The target was a carrier domain-containing protein from an unclassified Cellvibrio: MSDANVLTPINNRVQPDSVDGVSQRIFFHLKKRIDADYPDFTEPLRSDMSFDYIGLDSVSRVELVTDLANDFGIKLDPTAAYDFVTIGSLAEFVWSEISGTTLDLKKALGV

The starting binder was a nanobody: DVQLQASGGGSVQAGGSLRLSCVASQNIDSEDAFGWYRQVPGSQRERVALIVDDDTKYAGSVEGRFTISRDNAKNSIYLQMNNLKPEDSAVYYCRAFTYGFYWGQGTQVTVSS

Backbone model:
Amino acid sequence: MSDANVLTPINNRVQPDSVDGVSQRIFFHLKKRIDADYPDFTEPLRSDMSFDYIGLDSVSRVELVTDLANDFGIKLDPTAAYDFVTIGSLAEFVWSEISGTTLDLKKALGV
Amino acid sequence: DVQLQASGGGSVQAGGSLRLSCVASQNIDSEDAFGWYRQVPGSQRERVALIVDDDTKYAGSVEGRFTISRDNAKNSIYLQMNNLKPEDSAVYYCRAFTYGFYWGQGTQVTVSS
């Protein structure tokens, strides 16, 4: 999907080659939503931030996962952001789905 | 795929205890990750307790009061809830991760002041 980001050009329309690439796509989608719906949240996004800390509601979590599924051409459980509750852990999950690699569940779930 | 059935909910006075049970449809002794979640109508689902292998993690609001455990011989995962508070009232769900992302059926917990 071509990006309509009014703030920063994004060159993440290609498939990612790492967990970090997925994180950057999550940052892109979250930044759009934060700018539109959460203007008081002004911190730079980090992989260790939780969706609760950002204040992302249930609709926004589902939409984020749906955007990622559409971007990468994969199927994702739309409730994944309730299992993988930080940007980094969601990125690890999504990367495992793109790449077919084994997800380290202990790390991804924060146990 | 793992099918889970949660039970053990009910009504209890504040300060009381309940033990929730989650019976799996498959043998769980080779499976690594399970969890309990809760949801109040109109609110987001909250992770309450996770067990991965022998390691556990709890939401800060329940740490020290709730204990997740597993009993492979009974094909079961448990949530022991002690010193219950009215804010613990919710529908509780169990979940297995290794076999896919299937929610167990919910069981209602109601804590009266």

Both chains are numbered sequentially, so the nanobody follows no antibody scheme. The site on the target combined two acids, Asp77 and Asp83, with a hydrophobic surface formed by Phe84, Phe93, Leu105, Leu109 and Val111, and the basic Lys106. The nanobody met it with CDR2, CDR3 and part of its framework. All structures were predicted and all binding outcomes computed from their interfaces, not measured.

The first mutant changed the nanobody's Val52 to Gln, in CDR2, where the valine had rested against target Lys106 and Val111. It ranked higher and became the parent sequence. Glutamine gave up Val111 but stayed against Lys106 and hydrogen-bonded to its backbone, which may explain the gain, although binder Lys57 lost a backbone hydrogen bond to target Gly110.

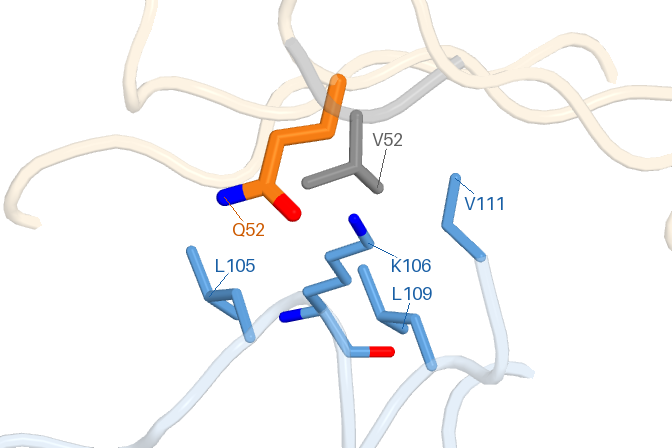
Val52 to Gln, with the old side chain in gray, the new one in orange, and target Leu105, Lys106, Leu109 and Val111 in blue. Only one of the repeated predictions is pictured each time, with dashes for its possible hydrogen bonds; the text counts only contacts that most of the models share.

Next came Phe101 to Leu in CDR3, replacing a ring that lay against target Phe84, Phe93 and Leu105. Computed binding went down sharply. The complex could not be modelled with confidence, perhaps because leucine filled too little of this hydrophobic patch in this parent sequence.

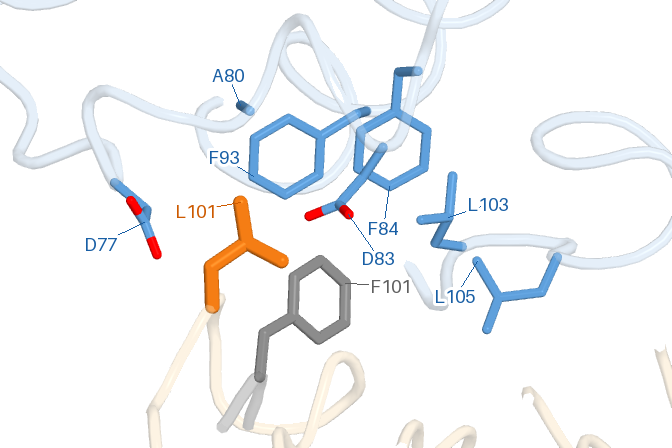
Phe101 to Leu, among target residues including Phe84, Phe93 and Leu105.

In CDR1, Ala33 to Gly removed a methyl group that only grazed target Leu109. The mutant ranked far lower. No reliable binding mode emerged, and so faint a contact hardly explained the loss; added backbone flexibility may have contributed.

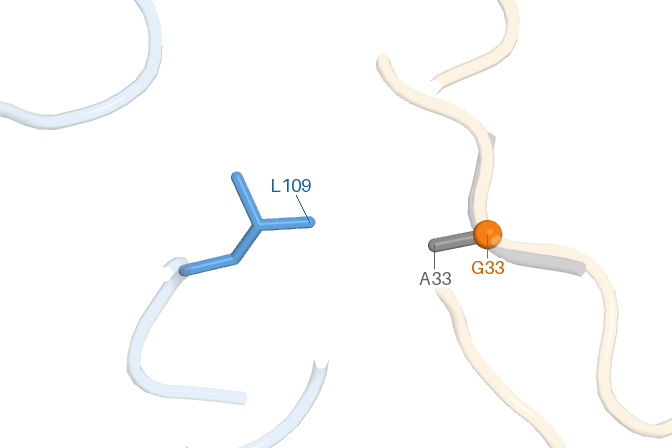
Ala33 to Gly, laid onto the parent's pose beside target Leu109.

A double mutant combined Gln52 to Val with Thr98 to Ile. The glutamine had bonded to the backbone of target Lys106, while the CDR3 threonine had no consistent partner. The pair was predicted to be tolerated, ranking about the same, and the parent sequence stayed. Valine regained target Val111 and isoleucine found no steady contact, so packing may have offset the lost hydrogen bond.

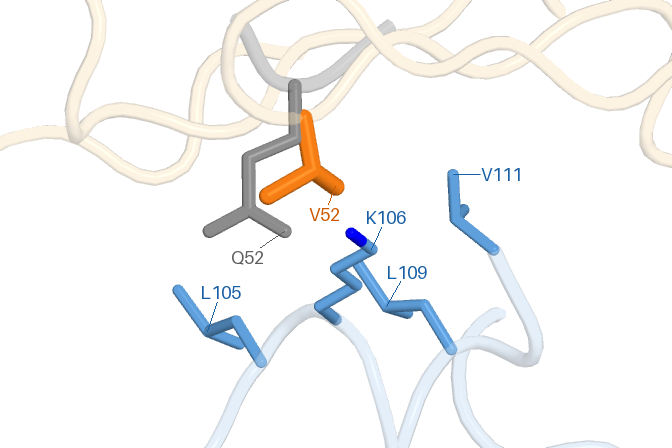
Gln52 to Val, with target Leu105, Lys106, Leu109 and Val111.

Gln52 to His was then paired with Phe101 to Leu, altering both the partner of target Lys106 and the ring against target Phe84, Phe93 and Leu105. Together they were expected to hurt badly. Without a trustworthy pose, histidine could not be singled out, especially as the leucine alone had already ranked far lower.

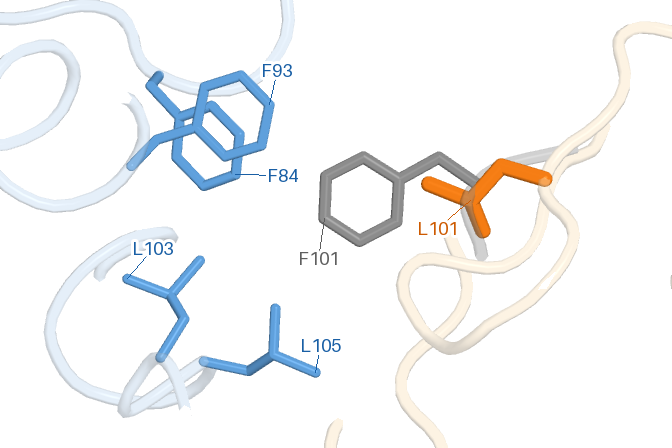
Phe101 to Leu in the His52 mutant, laid onto the parent's pose near target Phe84, Phe93 and Leu105.

Another mutant altered those same contacts, through Gln52 to Val and Phe101 to Leu. Computed binding went up, and this became the parent sequence. Valine again touched target Lys106 and Val111, leucine settled against target Asp77 and Phe93, and binder Phe97 picked up target Phe84. Since Leu101 had fared poorly with glutamine or histidine at 52, its effect apparently depended on that position.

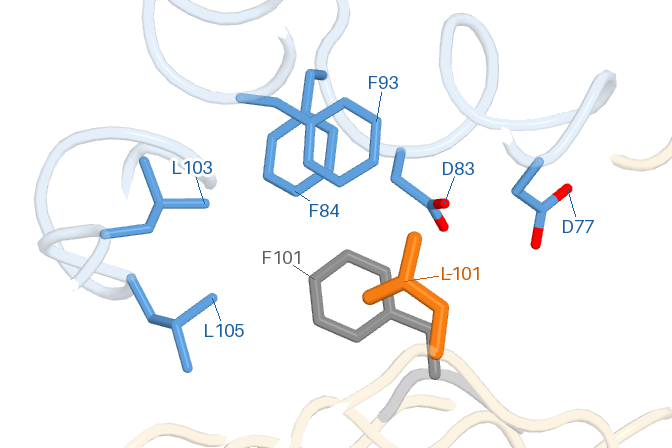
Phe101 to Leu in the Val52 mutant, with target residues including Asp77, Phe84 and Phe93.

Binder Ala33, now resting on target Leu105, was mutated to Leu. This was predicted to be severely damaging. No dependable pose was found, possibly because the larger side chain had too little room.

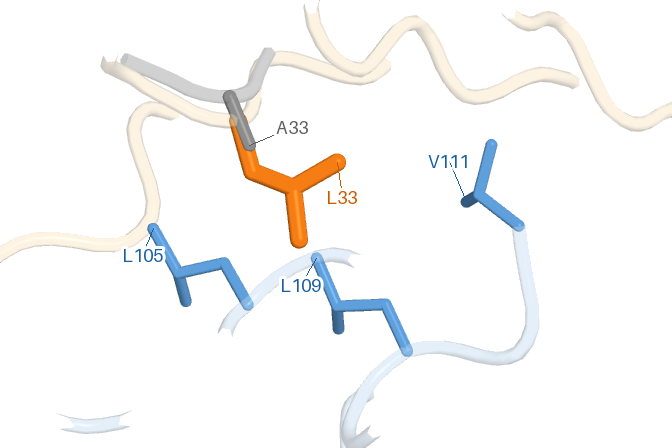
Ala33 to Leu, laid onto the parent's pose with target Leu105, Leu109 and Val111.

Leu50 to Ile reshaped a CDR2 side chain that leaned on target Val111. The mutant ranked much lower. Isoleucine reached both Leu109 and Val111 on the target, but binder Phe97 lost target Phe84 and Leu105, and binder Leu101 lost target Phe93. Branching closer to the backbone may have shifted the fit at the expense of CDR3.

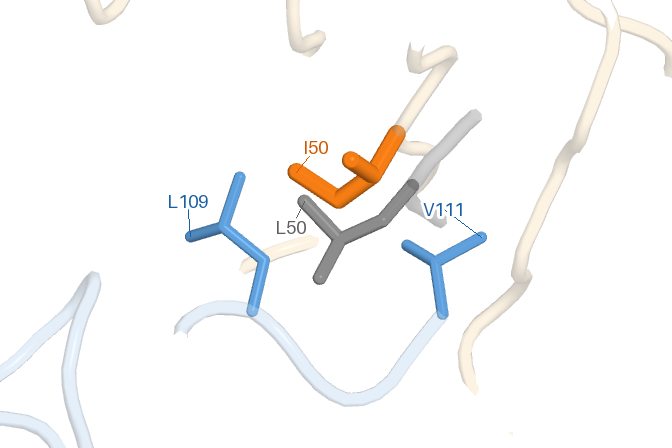
Leu50 to Ile, beside target Leu109 and Val111.

Asp29 to Tyr changed a CDR1 residue that made no lasting contact with the target. It was predicted to boost binding and was carried forward. Tyrosine made no lasting contact either, so the interface offered no explanation; an effect on loop shape or charge was conceivable.

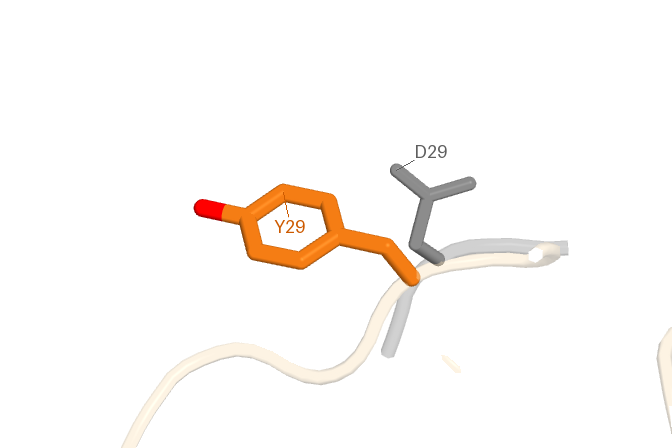
Asp29 to Tyr, with no target residue close enough to draw.

Back in CDR2, Lys57 to Arg replaced a side chain lying against target Val111. Computed binding fell steeply. The nanobody could no longer be placed confidently, and with the charge preserved, arginine's broader tip was a plausible cause.

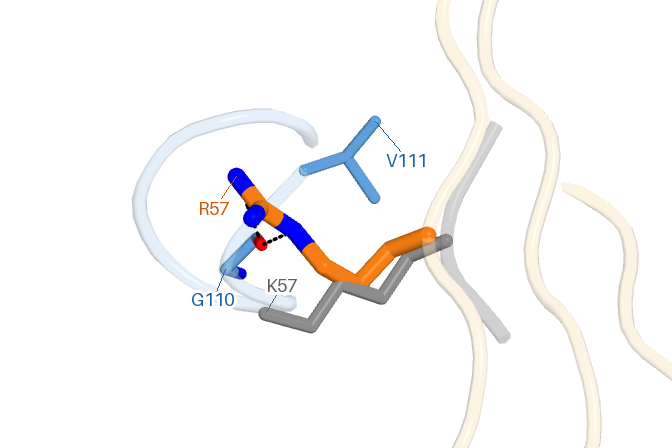
Lys57 to Arg, with target Gly110 and Val111.

Nearby, binder Asp55, which touched target Lys106 and formed a salt bridge with it, was mutated to Leu. This was expected to hurt greatly. The prediction gave no convincing complex, probably because leucine could not pair with the lysine's charge.

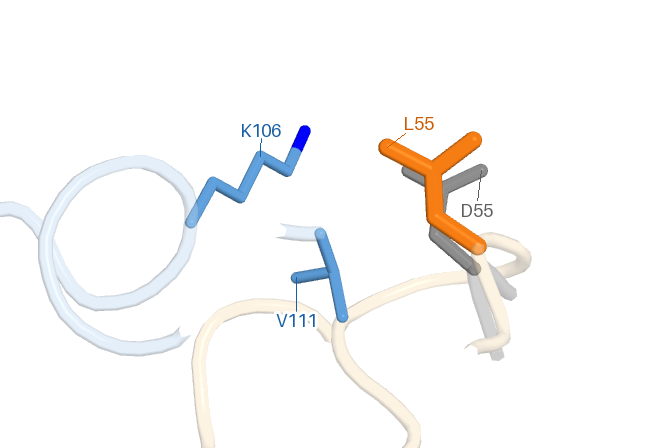
Asp55 to Leu, with target Lys106 and Val111.

Ala33 to Gly then came up again, in a parent sequence whose alanine sat against target Leu105. It was predicted to be advantageous and was kept. Glycine only brushed Leu105, while binder Val52 now reached that residue, suggesting that losing the methyl let CDR2 settle closer. The same mutation had ranked far lower before Tyr29, Val52 and Leu101 were in place, so the background evidently mattered.

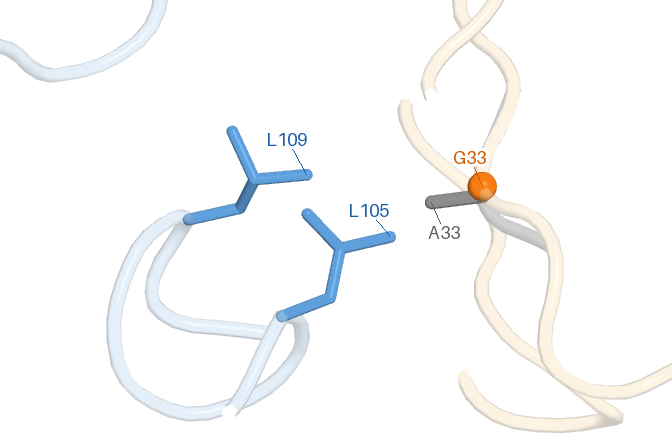
Ala33 to Gly, with target Leu105 and Leu109.

In CDR3, Arg95 to Gly removed a side chain that formed salt bridges with target Asp77 and Asp83 and a hydrogen bond with target Thr79. The mutant ranked far lower. It had no reliable pose, most likely because both acids had lost their positive partner.

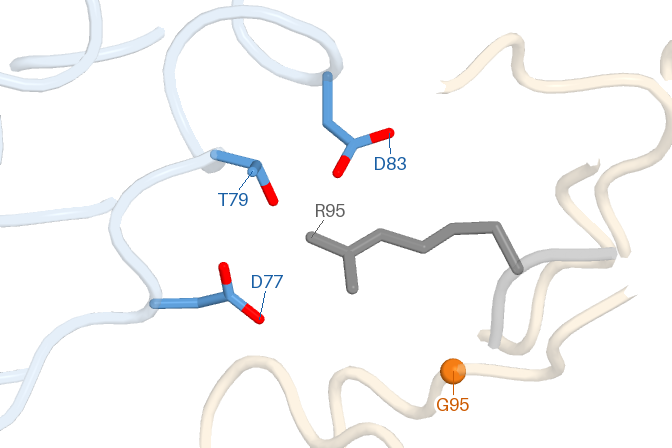
Arg95 to Gly, with target Asp77, Thr79 and Asp83.

Phe97 to Tyr added a hydroxyl to the CDR3 ring nestled among target Asp83, Phe84, Leu105 and Leu109. It was predicted to diminish binding markedly. Tyrosine hydrogen-bonded to Asp83 but lost Phe84, and binder Arg47 no longer packed against target Asp83 and Val85. The new bond apparently did not repay the disturbed packing.

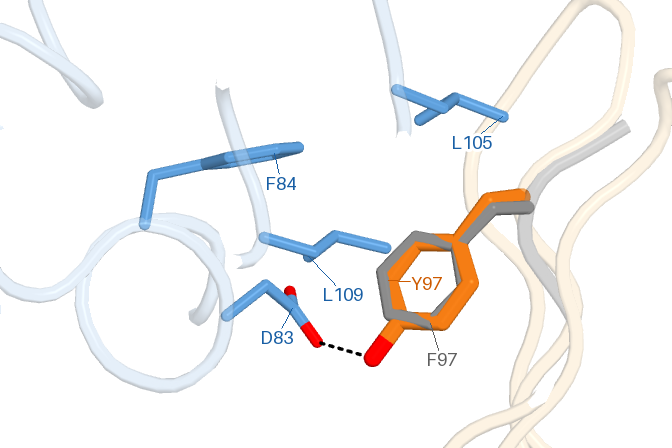
Phe97 to Tyr, with target Asp83, Phe84, Leu105 and Leu109.

Phe97 to Gly took the ring away from those same target residues altogether. Computed binding went down by a wide margin. No credible arrangement was found, as might follow from leaving a cavity in the hydrophobic contact.

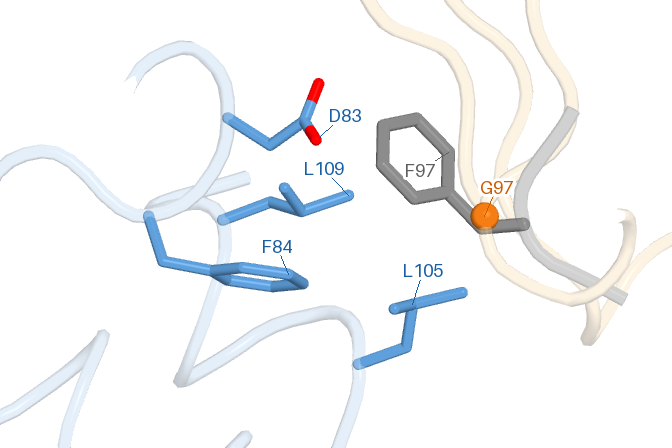
Phe97 to Gly, laid onto the parent's pose with target Asp83, Phe84, Leu105 and Leu109.

Phe97 to Ile offered the ring's neighbors a branched aliphatic side chain. This was predicted to be strongly damaging. Isoleucine kept target Asp83, Phe84 and Leu109 but left Leu105 to binder Thr98, while binder Arg47 and Arg95 lost hydrogen bonds to target Leu109 and Thr79, respectively. Hydrophobicity without the ring's shape seemed insufficient.

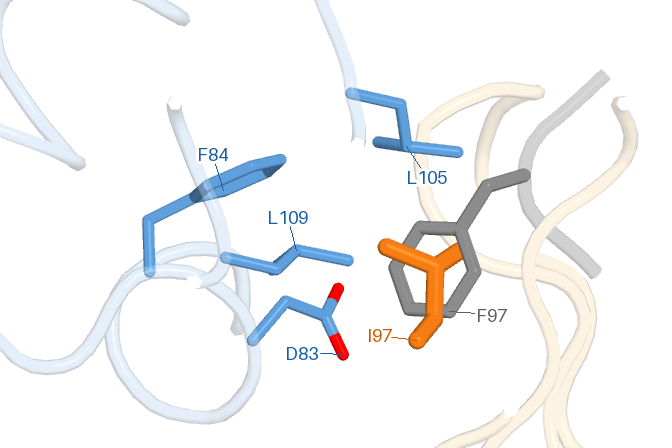
Phe97 to Ile, with target Asp83, Phe84, Leu105 and Leu109.

Leu50 to Phe put a ring where the binder's leucine had touched target Val111. The mutant ranked far below the parent sequence. Its placement was uncertain, but together with the isoleucine result, this suggested a space shaped for leucine.

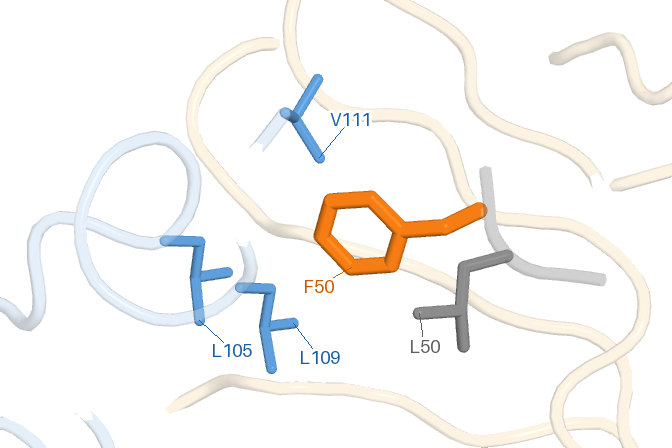
Leu50 to Phe, with target Leu105, Leu109 and Val111.

The best design overall carried Asp29 to Tyr, Ala33 to Gly and Phe101 to Leu, with position 52 back at valine. It ranked far higher than the start and had a confidently predicted interface.

Its sequence was: DVQLQASGGGSVQAGGSLRLSCVASQNIYSEDGFGWYRQVPGSQRERVALIVDDDTKYAGSVEGRFTISRDNAKNSIYLQMNNLKPEDSAVYYCRAFTYGLYWGQGTQVTVSS

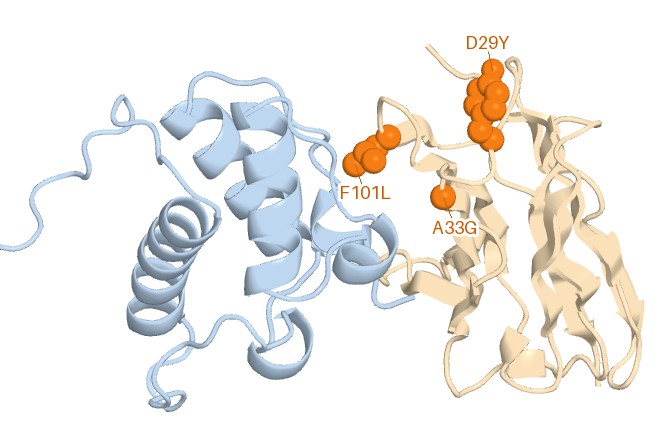
The final complex, with the target in pale blue, the binder in pale orange and side chains that differ from the start as orange spheres.

So what did this target want from a binder? The predictions favored complementary charges: binder Arg95 against target Asp77 and Asp83, and binder Asp55 against target Lys106. They also favored closely fitted hydrophobic side chains, with binder Phe97 among target Phe84, Leu105 and Leu109, and binder Leu50 and Val52 joining Lys57 against target Val111. Framework Tyr37, Gln44, Arg47 and Trp103 supplied hydrogen bonds, though none was tested by mutation.

Other preferences were conditional. Leucine at binder position 101 was favored with valine at 52, and glycine at 33 only in the later background, while tyrosine at 29 was expected to help without any steady contact. The predictions argued against removing either salt-bridging residue, putting a bulky leucine at 33, or trusting conservative swaps at 50, 57 and 97, where exact shape seemed to matter as much as chemical class.